# Designing a minibinder for a SnoaL-like domain

Our target was a bacterial SnoaL-like domain protein, possibly one domain of a longer chain. Its binding site brought together helices, strands and loops, with aromatic and aliphatic side chains lying among polar ones.

The target sequence: MESNSFVAAKNEQIELLRDGKPLEAFDAFFASSVQMYANDVLFADGAAEGRAKQEPFISAAQSIIGKIEDVVIDETRGLCAFRNLSQFVDGAGVAQQIDGLCWQRWDAGKVVEERYYDGEVMNALLKDGLLQDLAGHMTMKEAE

The starting binder, 73 residues long: SFEEELVEPTREMIKIFMYAASDEEIEKKLRELAKKMKKLEYKKEVVKILRKYLKYFPDSAREFFEEFLEEVE

Modelled complex:
Amino acid sequence: MESNSFVAAKNEQIELLRDGKPLEAFDAFFASSVQMYANDVLFADGAAEGRAKQEPFISAAQSIIGKIEDVVIDETRGLCAFRNLSQFVDGAGVAQQIDGLCWQRWDAGKVVEERYYDGEVMNALLKDGLLQDLAGHMTMKEAE
Amino acid sequence: SFEEELVEPTREMIKIFMYAASDEEIEKKLRELAKKMKKLEYKKEVVKILRKYLKYFPDSAREFFEEFLEEVE
Repeated sequence: MESNSFVAAKNEQIELLRDGKPLEAFDAFFASSVQMYANDVLFADGAAEGRAKQEPFISAAQSIIGKIEDVVIDETRGLCAFRNLSQFVDGAGVAQQIDGLCWQRWDAGKVVEERYYDGEVMNALLKDGLLQDLAGHMTMKEAE
Repeated sequence: SFEEELVEPTREMIKIFMYAASDEEIEKKLRELAKKMKKLEYKKEVVKILRKYLKYFPDSAREFFEEFLEEVE
């Protein structure tokens, strides 16, 4: 029952990201207590901090499109991962592409942990099989 | 070209401020960015655009980054 709710909520999040609405996706699905990491460094403890750090750049963007690929879901553990090639025109009018990998842990229909990866860290994790073992990644990060 | 040289510094500034854990990490990453920018052919033009984008940054980070942008020029 809850796994169906998780998959539906996850699909709604993905659609909002594809539509270039990342703040709406954030507001709809991130728990107030979410912990957010970039390349395994905690940058936001709680949704308020995470939103405050991202919102100025998202709101300043003149256009945004999210190309979401490689979606993998572990329904029983509430885990998912996906590639997000964000294509946008930033507030300075510069065309940008940011290619990242999101790994998310969900609980009670909300994201409670998100780990964002880019660059060499992302490439190493993809080579090491993160998309084929979301639960193993969770276990490793919990032990650290 | 100027346009080609502008893309990466702007993207890196955005990432630095969206994802940094602390002011110390911001400073470290901005110093690394400034070193890369000193090698650009159009560095003065790139710095000019980045100054306009600084308004989206916290006041303390803007003052600090202005110092590094001046050093690049």

All the structures and binding effects here came from computation, not from measurement. In the starting model, the binder's first helix ran across target F43, F57, F88 and I98, while its third helix met the target loop at G91 and A92. Each variant carried one binder substitution and was compared with the parent sequence, meaning the best design up to that point.

## The binder's loops and the end of helix 1

Let's begin with P58->D, which left predicted binding essentially unchanged. Position 58 lay in the loop after helix 3, where neither proline nor aspartate kept a stable contact with the target. That probably explains why a new charge mattered so little. The starting design remained the parent sequence.

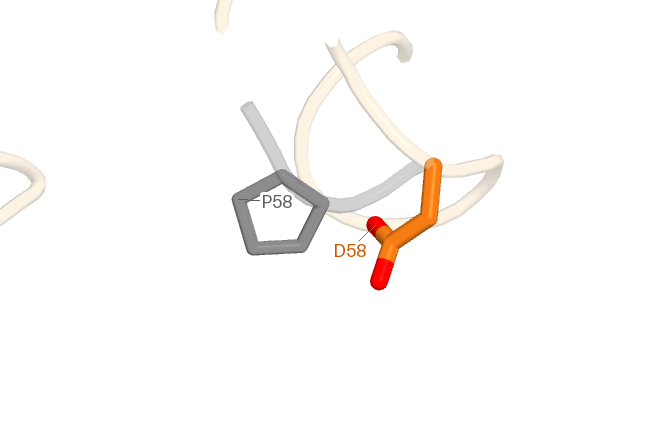
P58->D, with the old binder laid onto the new pose, the old side chain gray and the new one orange; target residues, otherwise blue, are too distant to be drawn. These views use one predicted model apiece and draw its polar contacts as dashes; some don't hold up in repeat predictions, and the text doesn't count them.

With A21->M, in the loop after helix 1, predicted affinity was lower. Alanine had only grazed target V41, L42, F43 and K53, whereas methionine settled against F43. Contacts shifted elsewhere too, and binder F57 parted from target F57. The larger side chain may have nudged the whole binder out of position, and it was not kept.

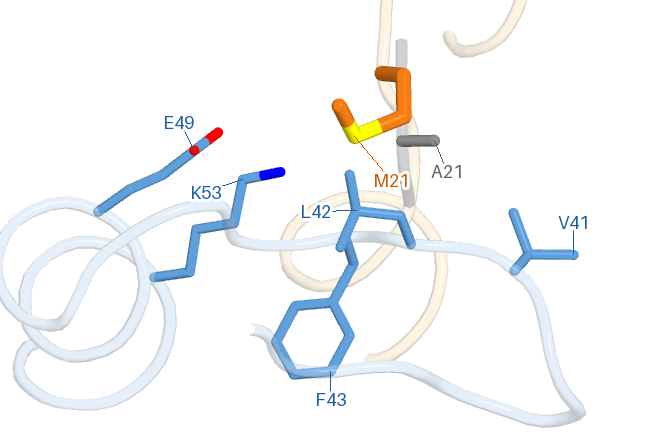
A21->M beside target V41, L42, F43 and K53.

Y19->I, at the end of helix 1, reduced predicted binding. Tyrosine had rested against target A38, F43 and Y116, but isoleucine reached only the first two. A shorter, branched side chain apparently could not cover this patch as a ring did, so tyrosine stayed.

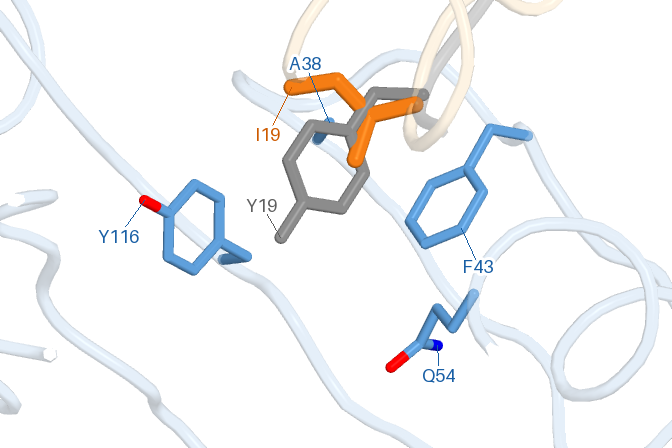
Y19->I with target A38, F43, Q54 and Y116.

Next door, the A20->R variant was predicted to bind far worse. This loop alanine had made a backbone hydrogen bond to target K53. With arginine, the binder could not be placed reliably, so we have no new contacts to interpret. Crowding or repulsion near the lysine is plausible, but only a guess.

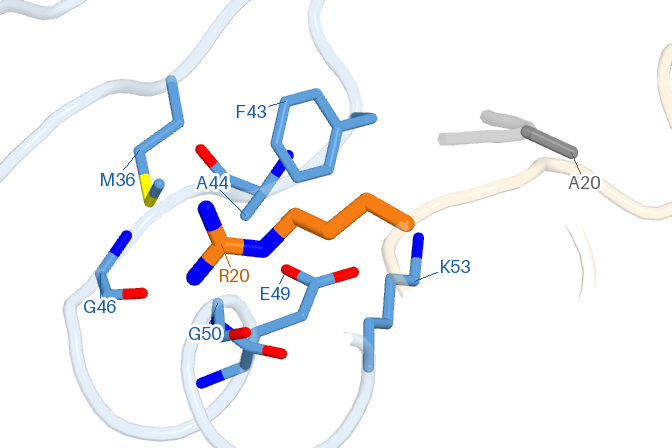
A20->R laid onto the earlier design's pose, near target residues including F43, E49 and K53.

Back on helix 1, K15->M made little difference to predicted affinity. Lysine had touched target I98 and formed a salt bridge with D118. Methionine gave up the bridge, kept I98 and added target Y116, so nonpolar contact may have offset the lost charge pair. The parent sequence kept its lysine.

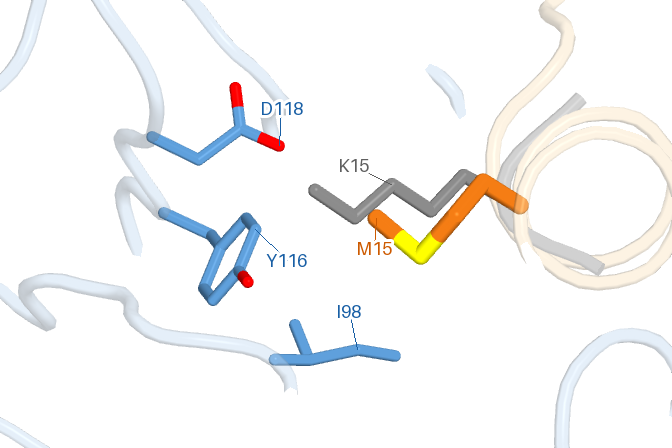
K15->M with target I98, Y116 and D118.

## Helix 2 at the rim

E25->D improved predicted binding. Glutamate had only brushed target V41, and the shorter aspartate, with the same charge, made no lasting contact. Elsewhere, a hydrogen bond from binder T10 to target Q96 replaced one from the backbone of binder V7, and binder K52 met target A92. But those shifts had also accompanied A21->M and Y19->I, so the contacts don't explain the gain. This variant became the parent sequence.

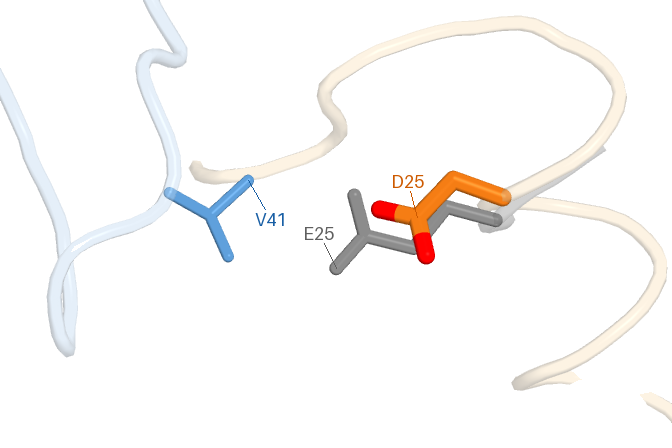
E25->D near target V41.

## The target's aromatic patches

After F17->D, on helix 1, predicted affinity was much lower. Phenylalanine had lain against target K53 and F57, and aspartate held on to neither. The likely cost was replacing a broad nonpolar ring with a short, charged group that prefers water. Even with a target lysine nearby, no salt bridge appeared, and the substitution was dropped.

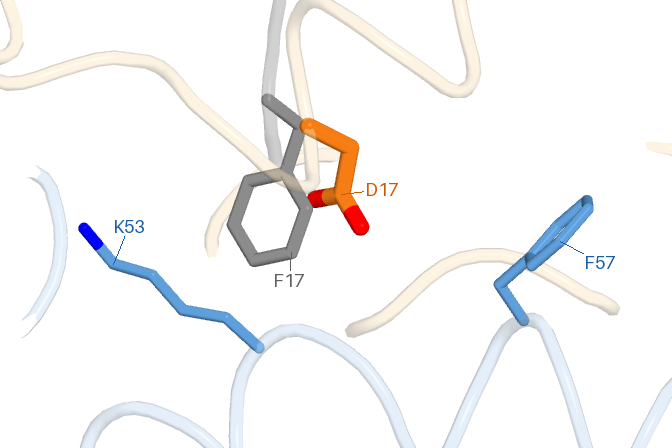
F17->D with target K53 and F57.

On helix 3, Y56->N was about level with the parent sequence by the score. Tyrosine had covered target P56, F57 and A60, while asparagine just skimmed P56 and G91. New hydrogen bonds, from binder V7 to target Q96 and from binder T10 to target D90, may have compensated, although other contacts were lost as well. The substitution was not carried forward.

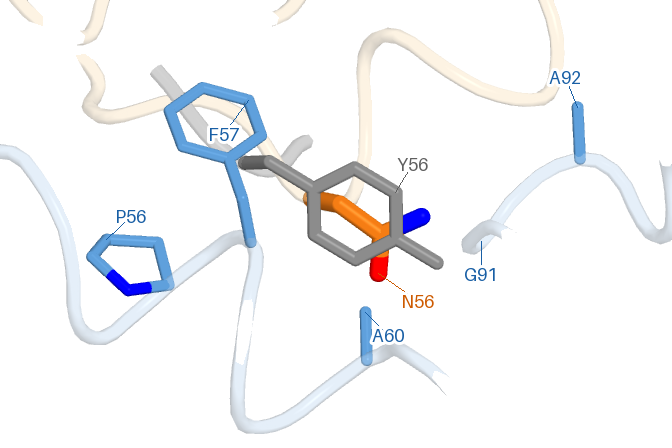
Y56->N among target P56, F57, A60, G91 and A92.

I14->K, on helix 1, sharply reduced predicted binding. Isoleucine had pressed against target F57. Lysine lost that contact and made only glancing ones with F88 and I98, and the bond between binder T10 and target Q96 disappeared. A charge was probably costly in such greasy surroundings, so isoleucine remained.

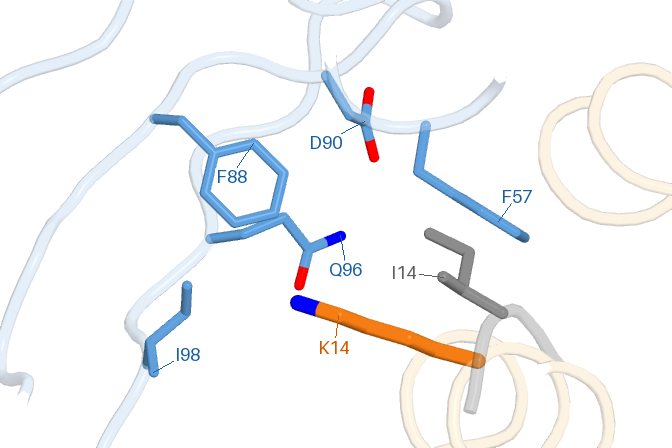
I14->K with target F57, F88, D90, Q96 and I98.

Returning to the end of that helix, Y19->F gave higher predicted affinity. Phenylalanine contacted the same target residues as tyrosine, A38, F43 and Y116, so the contacts alone don't tell us why. Taken with the isoleucine variant, the result suggests that the ring supplied the useful reach, while the hydroxyl paid a price for leaving water. F19 joined D25 in the parent sequence.

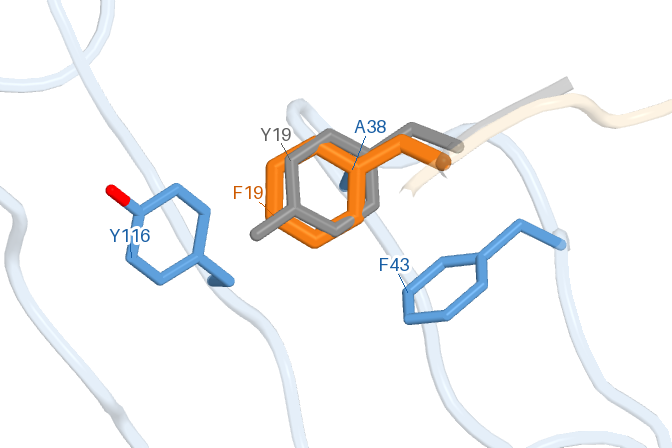
Y19->F with target A38, F43 and Y116.

## Around target D90 to Q96

The T10->N variant, on helix 1, was inferior by the score. Threonine had done two jobs, touching target V94 and hydrogen bonding to Q96. Asparagine bonded to target D90 instead, and binder R11 and I14 lost their respective contacts with target Q97 and Q96. Threonine's methyl and hydroxyl seemed to suit this mixed surface better, and it was retained.

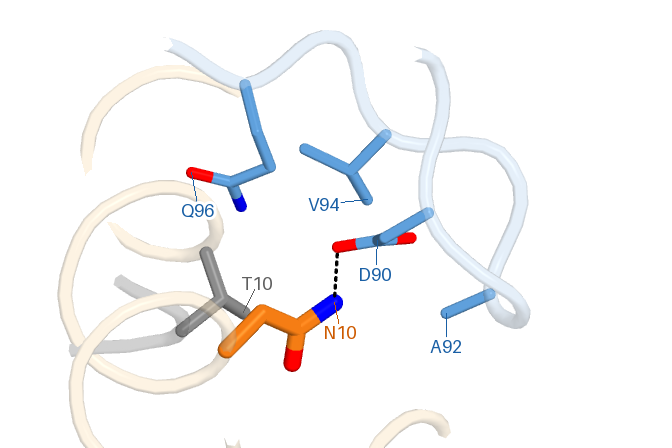
T10->N near target D90, A92, V94 and Q96.

Predicted binding was reduced by K52->A, on helix 3. Lysine had leaned on target A92, presumably through its long hydrocarbon stem, and alanine fell short of it. Helix 1 also lost its hydrogen bonds to target Q96 and Q97, so the cost may not have been purely local. The parent sequence stood.

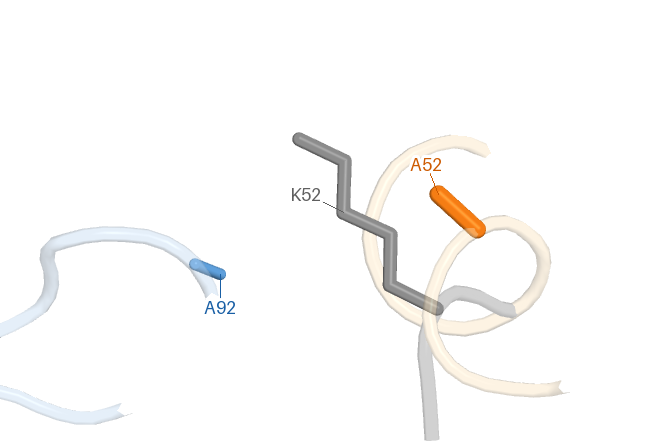
K52->A beside target A92.

## The flanks of the site, at target K53 and Q97

A20->V, in the loop after helix 1, gave far lower predicted affinity. Valine preserved alanine's backbone hydrogen bond to target K53, yet contacts with target Q96 and Q97 were lost across the site. Since both valine and arginine fared badly, I would suspect a limit on size or loop geometry more than charge, though the contacts don't establish that. Alanine stayed.

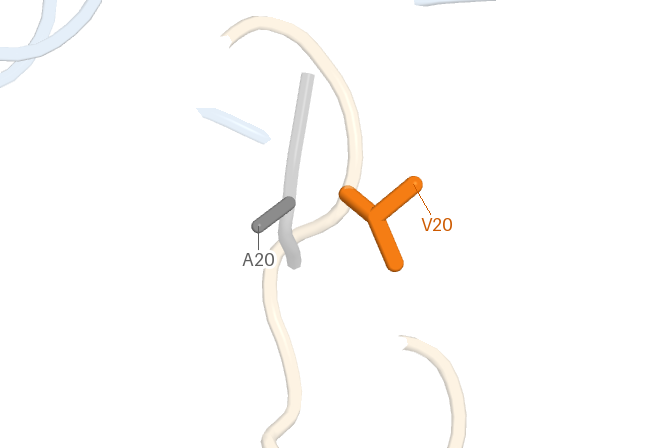
A20->V, with no target residue near enough to be drawn.

The R11->L variant, on helix 1, was predicted to bind much worse. Arginine had hydrogen bonded to the backbone of target Q97 while lying against I98. Leucine did neither and touched Q96 instead. This strand appeared to favor a long side chain ending in hydrogen bond donors, which leucine lacks, and arginine was kept.

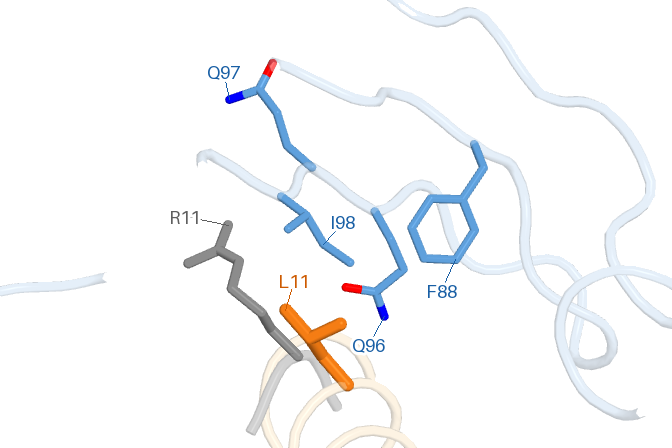
R11->L with target F88, Q96, Q97 and I98.

## Helix 3 against the target loop

With Y53->R, predicted binding was about the same. Tyrosine had contacted target D90 and A92 and hydrogen bonded to D90. Arginine kept only A92, forming no salt bridge with the aspartate. Helix 1 lost its bonds to target Q96 and Q97 here too, which warns us against blaming other results on those bonds alone. New contacts from binder K15 and Y56 may have balanced the losses. The parent sequence did not change.

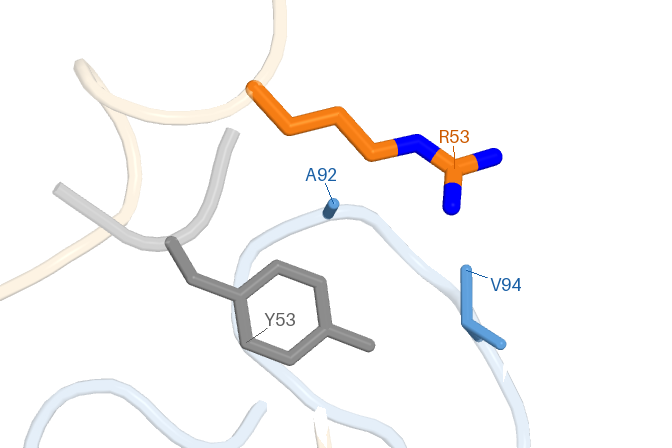
Y53->R, with the old binder laid onto the new pose, near target A92 and V94.

One residue earlier, K52->Y lowered predicted affinity. Tyrosine touched target A92 as lysine had, so simply reaching that residue was not enough. As with alanine here, helix 1 lost contacts with target Q96 and Q97. Lysine's charge or flexibility may have mattered, since both replacements lacked them, but the contacts leave this open. Tyrosine was not adopted.

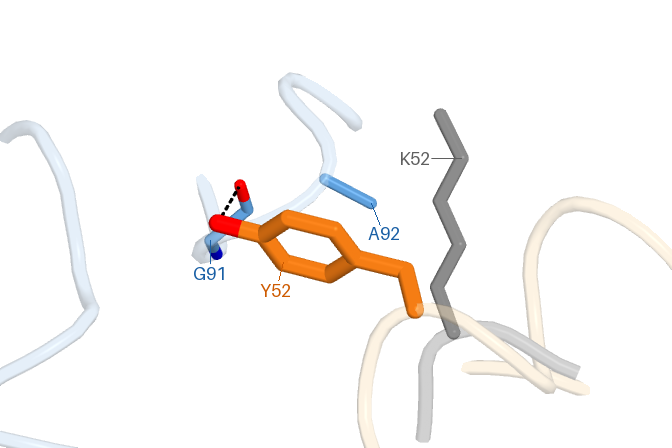
K52->Y beside target G91 and A92.

## The whole interface

The best design carried E25->D/Y19->F. It was far superior to the start by the score, and its interface was modelled with confidence.

Its sequence: SFEEELVEPTREMIKIFMFAASDEDIEKKLRELAKKMKKLEYKKEVVKILRKYLKYFPDSAREFFEEFLEEVE

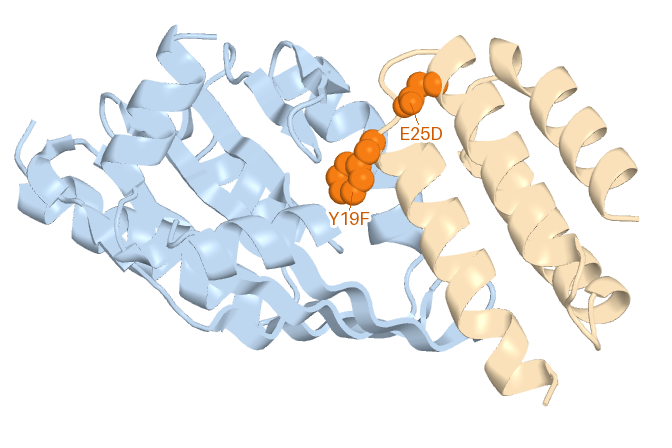
The whole final complex, with the target pale blue, the binder pale orange and the side chains of E25->D/Y19->F as orange spheres.

So what did this target want from a binder? The predictions favored a nonpolar face on helix 1, with binder I14 and F17 against target F57, and a ring without a hydroxyl at position 19 spanning target A38, F43 and Y116. Binder M18 also met target F57, though it was never varied.

Beside that face, they favored side chains that combined nonpolar contact with a hydrogen bond: binder T10 at target V94 and Q96, and binder R11 at target I98 and Q97. At the binder's edges they preferred small alanines at 20 and 21, lysine at 52 and, for unclear reasons, aspartate at 25. Binder positions 15, 53, 56 and 58 each tolerated the one alternative tried.

Above all, the predictions argued against putting charge at binder positions 14 or 17, adding bulk at 20, or trading the arginine at 11 for a side chain that cannot hydrogen bond.